Point mutations in a minibinder against an IraD/Gp25-like domain-containing protein

The target is an IraD/Gp25-like domain-containing protein.

Target sequence: MAGLNKHSGHAIDDLAHIQQSVADVLTTPLGSRLMRRDYGSEIPALIDQPLNGATRLRVMAATATALKKWEPRIRAQRVTLEQSQQHGALSVTVEAERIDGPRGQQPVALSIPLRA

Starting minibinder: MEETIEAFERRMDRIMSGLERAAEDRHELSEAEKRRAREIAEYNARLAIRKGIAVLARAPPSKRDRVTRIGELNFARGLLIIRTLSQ

Predicted structure:
């Protein structure tokens, strides 16, 4: 279901699949998938706690770990954690490079809501 | 505690500076050497996080922002090194 193309199913929609995959990986608690208990990330558990320096560092590392394991079509180049002033909304921005595209590298930037 | 934070900062800077120099000379490296250098850079980017968290566990409130920034800076340095070695 995660790979379903909303528009056509052509190869150009691979970025949309990557974005959906990244969002799914980062927001899925480890152990929550019955048939794939190592799928996901530590991020859902980490953001239940106050956002102090240690939590920020842990989220940055957890993002890189999860994407390296579960989204090999990109190579993360910068991970930035951003907190909204209103209602404590939290998101992570991943600046990355597509590996599976044309021989020339294609930069992408993905912003993933972690907590509304 | 100040000596611990300075030691952390100096060690990470020494490691990352060496990797940055290797990345600047990447065209003199084989593909296998570049792959190994990327692995070392990743290990040390994560080391910056792990040691930063360890130092934060004992840091007084007045020093926690500094320790966090040392970790963040060196994690970012590691990712940039990996990108450079992938060019």
């Amino acid at each position: 279901m995660a790979g379903l193309n909303k528009h056509s199913g052509h190869a150009i929609d691979d970025l949309a699949h990557i974005q959906q995959s990244v969002a799914d990986v980062l927001t899925t608690p480890l152990g929550s998938r019955l048939m794939r208990r190592d799928y996901g990330s530590e991020i859902p558990a980490l953001i239940d706690q106050p956002l102090n320096g240690a939590t920020r560092l842990r989220v940055m590392a957890a993002t890189a770990t999860a994407l390296k394991k579960w989204e090999p079509r990109i190579r993360a180049q910068r991970v930035t954690l951003e907190q909204s002033q209103q209602h404590g909304a939290l998101s992570v921005t991943v600046e990355a490079e597509r590996i599976d595209g044309p021989r020339g590298q294609q930069p992408v930037a993905l912003s993933i809501p972690l907590r509304a | 505690m100040e000596e611990t934070i300075e030691a952390f900062e100096r060690r990470m800077d020494r490691i990352m500076s060496g990797l940055e120099r290797a990345a600047e000379d990447r065209h003199e490296l084989s593909e296998a050497e570049k792959r190994r250098a990327r692995e070392i850079a990743e290990y040390n980017a994560r080391l910056a996080i792990r040691k930063g968290i360890a130092v934060l566990a004992r840091a007084p409130p007045s020093k926690r922002d500094r320790v966090t920034r040392i970790g963040e800076l060196n994690f970012a340095r590691g990712l940039l090194i990996i990108r450079t070695l992938s060019q």

Every structure and outcome here reflects a computed view of the interface, not a lab measurement.

1. If the binder is given Ile49Thr, it is predicted to bind far worse than the starting design, our first reference. Ile49, on the binder's second helix, rests against Leu57 and Ala61 of a target helix. With threonine there, no reliable binding pose emerges. A shorter, polar side chain probably covers this hydrophobic patch poorly, and Ile49 stays.

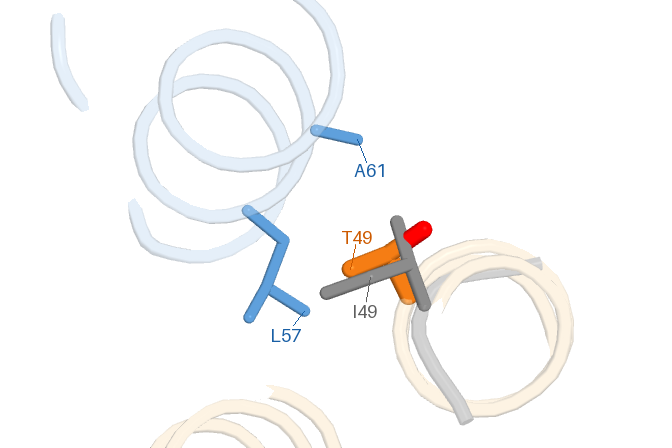
Ile49Thr beside target Leu57 and Ala61, with the old side chain in gray, the new one in orange and target residues in blue. Each close-up shows one of several predicted models, with close polar atoms joined by dashes; the text follows the consensus of the predictions, so the two can differ.

2. What the Arg83Ser variant does to predicted binding is improve it greatly. Arg83, on the binder's third helix, only leans on target Gln77. Serine fits against Arg75 and Gln77 on the target's strands and hydrogen-bonds to Gln77 and Glu97, while binder Ser86 also comes to meet Arg75. A small hydroxyl group seems to suit this polar spot better than a long cation beside another arginine. This variant becomes the reference.

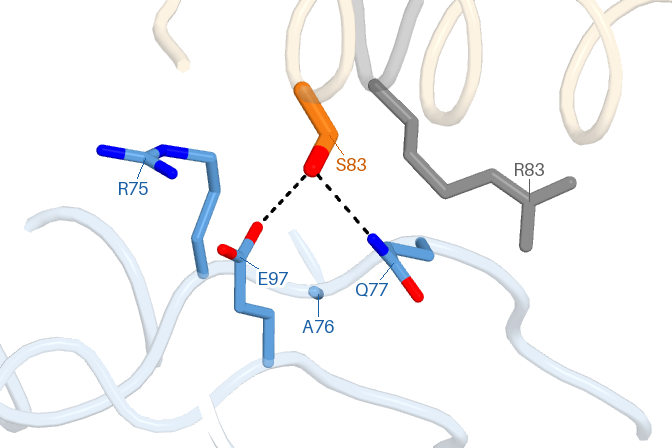
Arg83Ser with target Arg75, Ala76, Gln77 and Glu97.

3. As a result of Ser83Asp, predicted affinity drops. Aspartate keeps the hydrogen bond to target Gln77 and forms a salt bridge with Arg75, but it puts a negative charge close to Glu97, formerly a hydrogen-bond partner of the serine. With both charges present on the target here, a neutral side chain looks like the better compromise. Ser83 is kept.

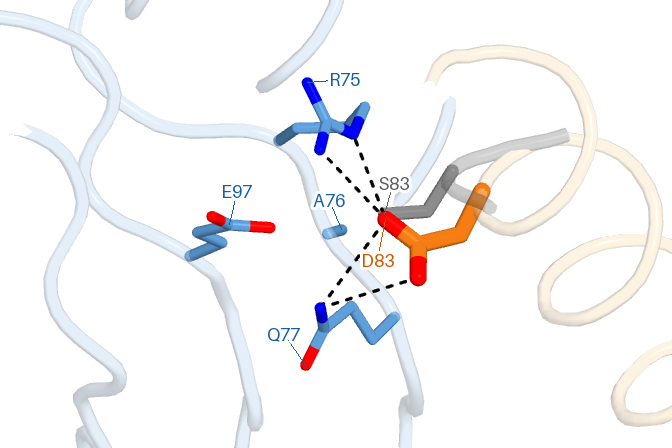
Ser83Asp with target Arg75, Ala76, Gln77 and Glu97.

4. Predicted binding with Ile53Val holds about level. From the binder's second helix, valine touches the same target residues as isoleucine: Ala54, Leu57 and Arg58. Both side chains are branched and hydrophobic, and isoleucine's extra carbon apparently adds little. The reference retains Ile53.

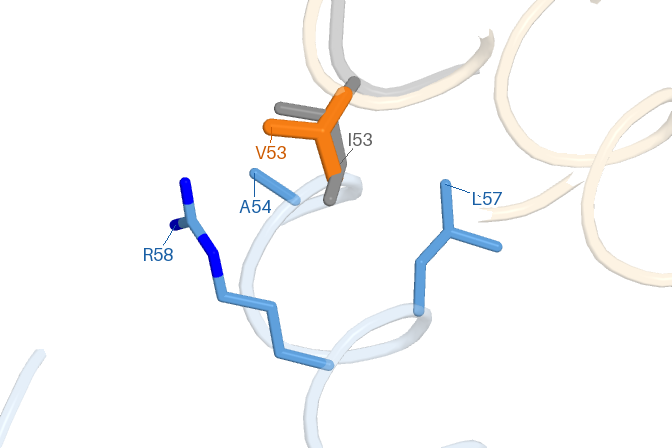
Ile53Val beside target Ala54, Leu57 and Arg58.

5. Think of Leu79Thr as a large downgrade to predicted binding. Leu79, on the binder's third helix, lies against target Gln77, and the threonine variant cannot be placed on the target with confidence. That modest contact hardly explains so large an effect. Threonine's shorter reach, polarity and weaker preference for helices may all contribute. Leu79 stays.

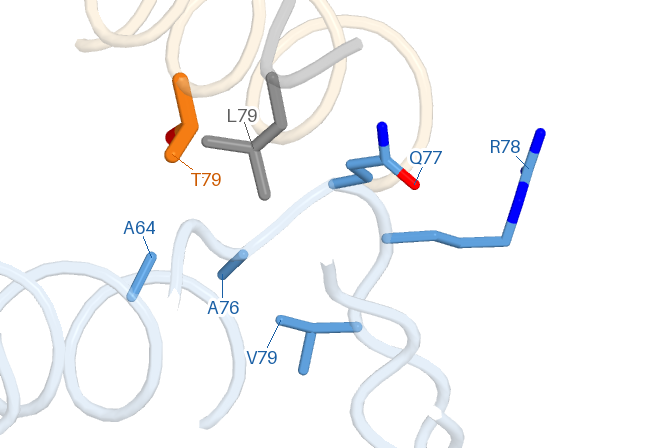
Leu79Thr with target Ala64, Ala76, Gln77, Arg78 and Val79.

6. Given Arg46Phe, the binder is expected to bind far better. Arg46, on its second helix, hydrogen-bonds to target Thr65, and phenylalanine gives that up to settle against target Ala61. An alanine leaves room on a helix surface for a flat, nonpolar ring, though this exchange of contacts alone does not account for the size of the gain. The reference now carries Phe46 and Ser83.

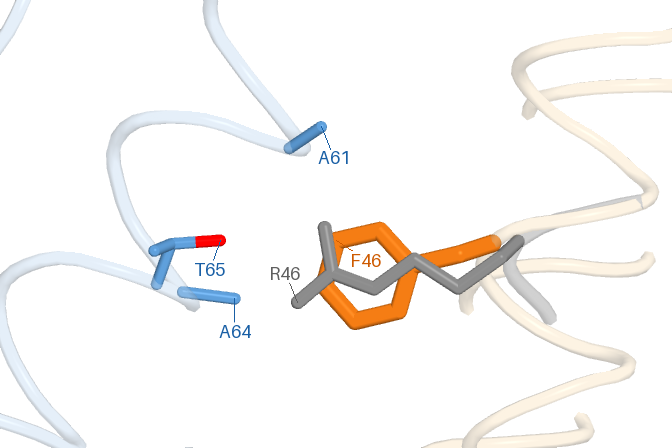
Arg46Phe beside target Ala61, Ala64 and Thr65.

7. The effect of Phe75Tyr on predicted binding is to reduce it sharply. Phe75 reaches from the binder's third helix onto target Met60, Ala61 and Ala64, an entirely nonpolar patch. Tyrosine adds only a hydroxyl, yet the variant has no dependable bound arrangement. Plausibly that group finds neither room nor a hydrogen-bond partner. The reference is unchanged.

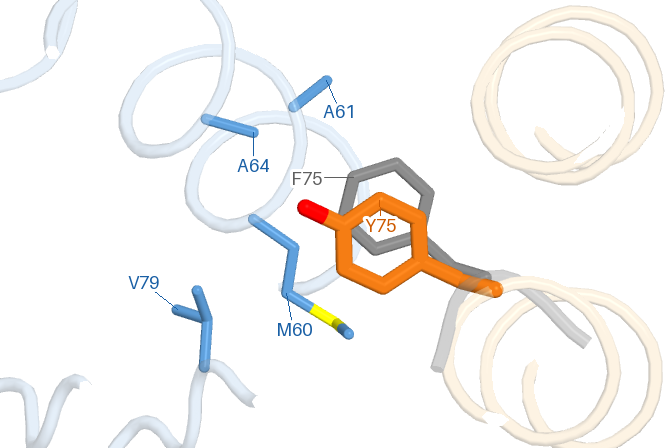
Phe75Tyr with target Met60, Ala61, Ala64 and Val79.

8. With Phe75Val, much of the predicted affinity is lost. Where the ring covers target Met60, Ala61 and Ala64, valine's contacts cannot be read, because the binder's placement is uncertain. Valine is hydrophobic but much smaller, so it likely cannot span the patch. Phe75 remains.

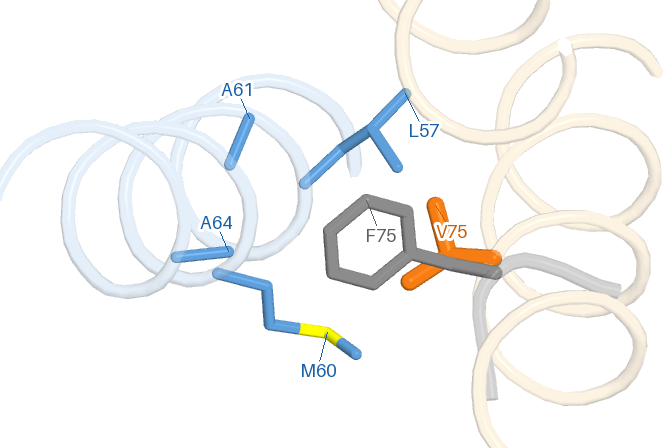
Phe75Val with target Leu57, Met60, Ala61 and Ala64.

9. Modelled binding with Phe75Met worsens greatly. Methionine still touches target Met60 but lets go of Ala61 and Ala64, and a new contact between binder Leu80 and target Gln77 does not compensate. Together with tyrosine and valine, this suggests that the site needs the breadth and shape of a plain aromatic ring. The reference keeps Phe75.

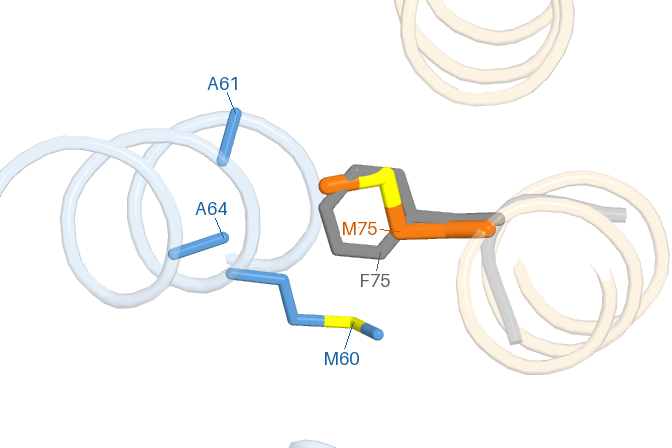
Phe75Met beside target Met60, Ala61 and Ala64.

10. Count Ala76Asn as a major upgrade to predicted binding. Ala76, on the binder's third helix, only grazes target Gln77 and Arg78. Asparagine lies along Arg78 and hydrogen-bonds to the backbone of target Val79, while binder Leu80 gains contact with Gln77. An amide is a natural partner for the exposed backbone of a strand, which may help anchor the helix. Asn76 joins Phe46 and Ser83 in the reference.

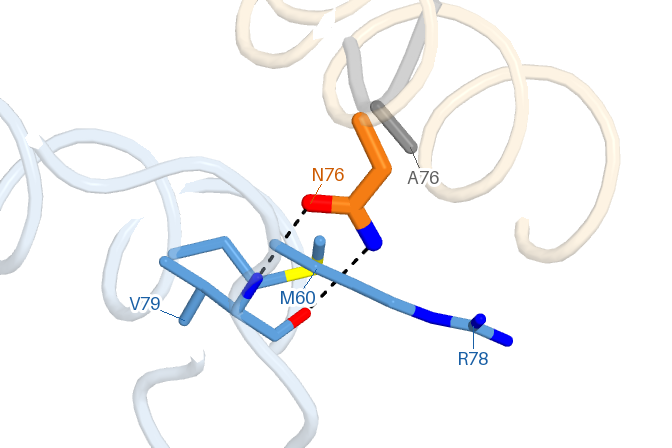
Ala76Asn with target Met60, Arg78 and Val79.

11. If the binder takes Ile53Pro, it is predicted to bind far worse. Proline keeps isoleucine's contacts with target Ala54 and Arg58 but loses Leu57, and the changes spread. Binder Phe46 leaves target Ala61, binder Ile49 leaves Leu57, and binder Ser83 loses its hydrogen bond to target Glu97. Instead, binder Ala48 meets Leu57, and binder Leu79 meets target Ala76 and Arg78. Lacking a backbone NH, proline probably distorts the second helix and shifts the whole binder. Ile53 stays.

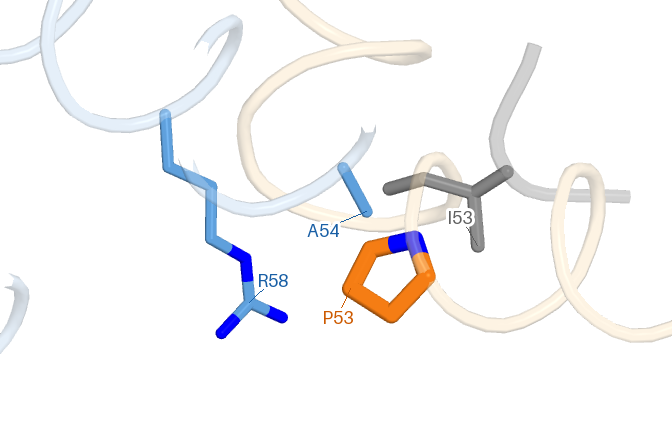
Ile53Pro with target Ala54 and Arg58, the old binder laid onto the new pose.

12. What Asn76Glu does to computed binding is reduce it. Glutamate still lies against target Arg78 and adds a salt bridge to it, but the hydrogen bond to the target's Val79 backbone disappears. Binder Leu80 and Ser83 lose their packing against target Gln77 and Arg75, respectively, while binder Ser86 gains a backbone hydrogen bond with target Gln105. Pairing with the strand appears to be worth more than pairing charges, and Asn76 is retained.

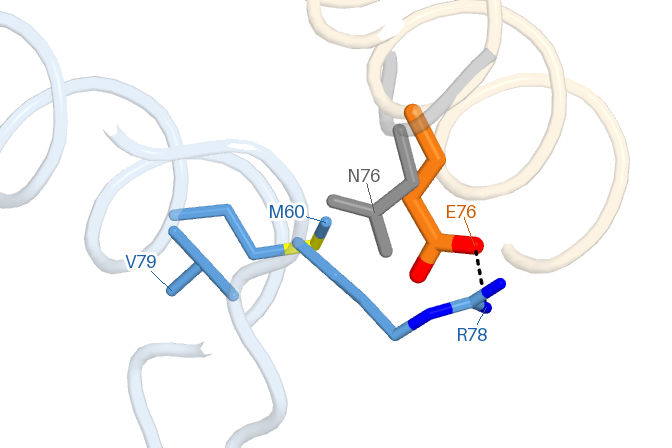
Asn76Glu with target Met60, Arg78 and Val79.

13. As a result of Gln87His, predicted affinity is essentially neither gained nor lost. Gln87, the binder's last residue, sits beyond the third helix and only brushes target Gln77, Glu97 and Gln105. Histidine hydrogen-bonds to Glu97 and Gln105, but at a chain end such bonds may do little more than replace those to water. The mutation is not carried forward.

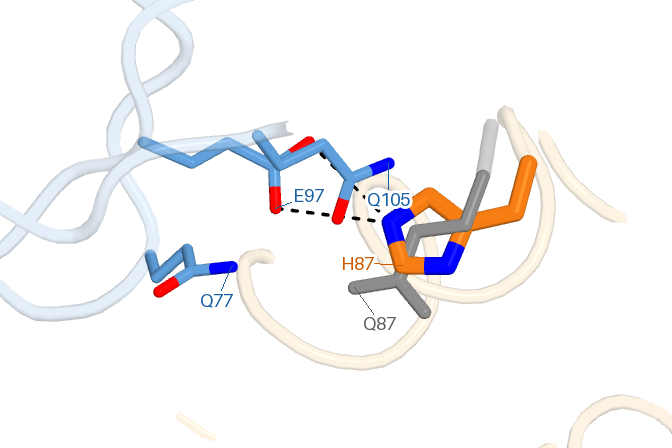
Gln87His beside target Gln77, Glu97 and Gln105.

14. Binding with Gln87Arg is predicted to hold roughly steady. Arginine replaces glutamine's glancing contacts with a salt bridge to target Glu97. The charges match, but the cost of ordering a long side chain at the terminus may cancel the benefit. The reference is unchanged.

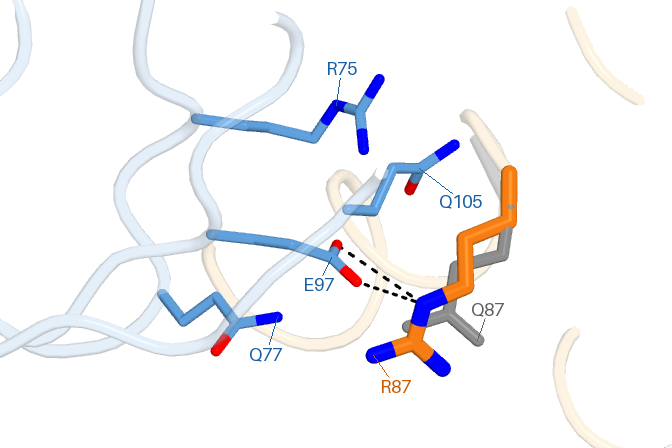
Gln87Arg with target Arg75, Gln77, Glu97 and Gln105.

15. Think of Gln87Lys as a neutral mutation for predicted binding. Lysine also forms a salt bridge with target Glu97, which glutamine scarcely reaches. As with histidine and arginine, an attractive-looking contact brings no clear advantage, so this position seems peripheral. Gln87 stays.

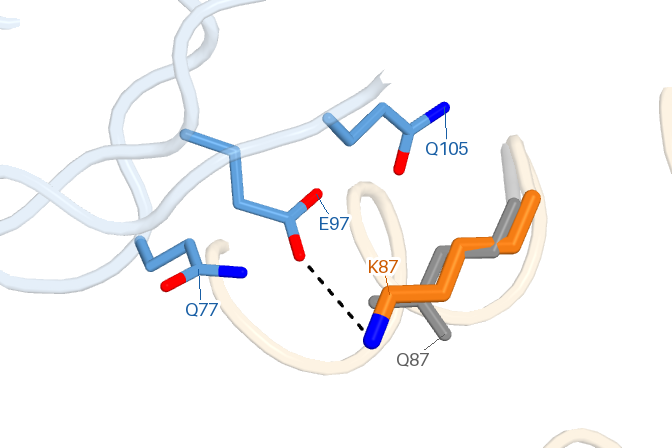
Gln87Lys beside target Gln77, Glu97 and Gln105.

16. Given Phe46Arg, the binder is expected to bind about as well as the reference. Arginine trades the ring's packing against target Ala61 for hydrogen bonds to that residue's backbone and to target Thr65. This reverses the mutation in variant 6 without undoing its large gain. The only sequence difference between the two comparisons is binder Asn76, so perhaps a better anchored third helix makes position 46 matter less, though the contacts do not settle it. Phe46 is kept.

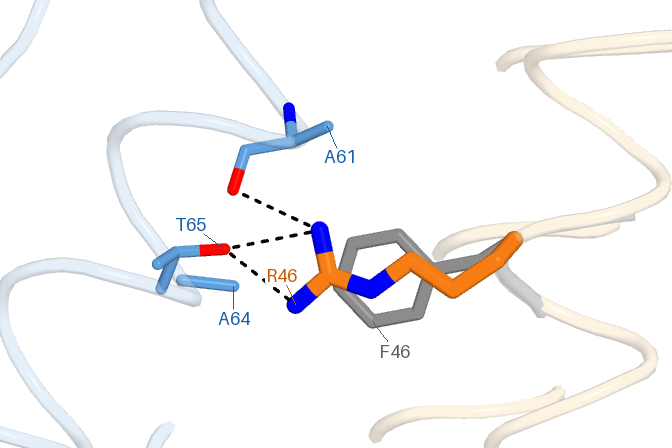
Phe46Arg beside target Ala61, Ala64 and Thr65.

The best design overall is variant 10, which combines Arg46Phe, Ala76Asn and Arg83Ser. Its interface is modelled with confidence, and it is predicted to bind far better than the start.

Final sequence: MEETIEAFERRMDRIMSGLERAAEDRHELSEAEKRRAREIAEYNAFLAIRKGIAVLARAPPSKRDRVTRIGELNFNRGLLIISTLSQ

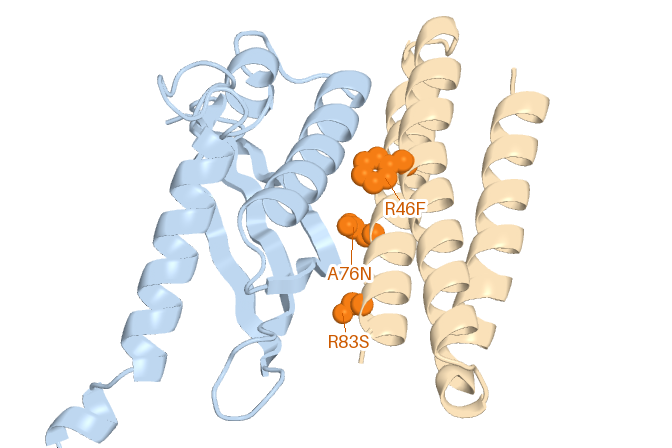
The whole final complex, with the target in pale blue, the binder in pale orange and the side chains that differ from the start as orange spheres.

Against the target's helical face, the predictions favor close hydrophobic cover. That means phenylalanine at binder position 75 over target Met60, Ala61 and Ala64, isoleucine at 49 over Leu57 and Ala61, and isoleucine or valine at 53. Position 46 favors phenylalanine, although arginine does about as well once Asn76 is present. Salt bridges from binder Glu42 and Glu72 to target Lys68 and Arg56 flank this patch, but no variant tests them.

Along the target's strands, the predictions favor neutral hydrogen-bonding side chains: asparagine at binder position 76 for the target's Val79 backbone and serine at 83 for target Gln77 and Glu97, with leucine kept between them at 79. Position 87 accepts every polar residue tried. They argue against threonine at 49 or 79, proline at 53, tyrosine, valine or methionine at 75, alanine or glutamate at 76, and arginine or aspartate at 83.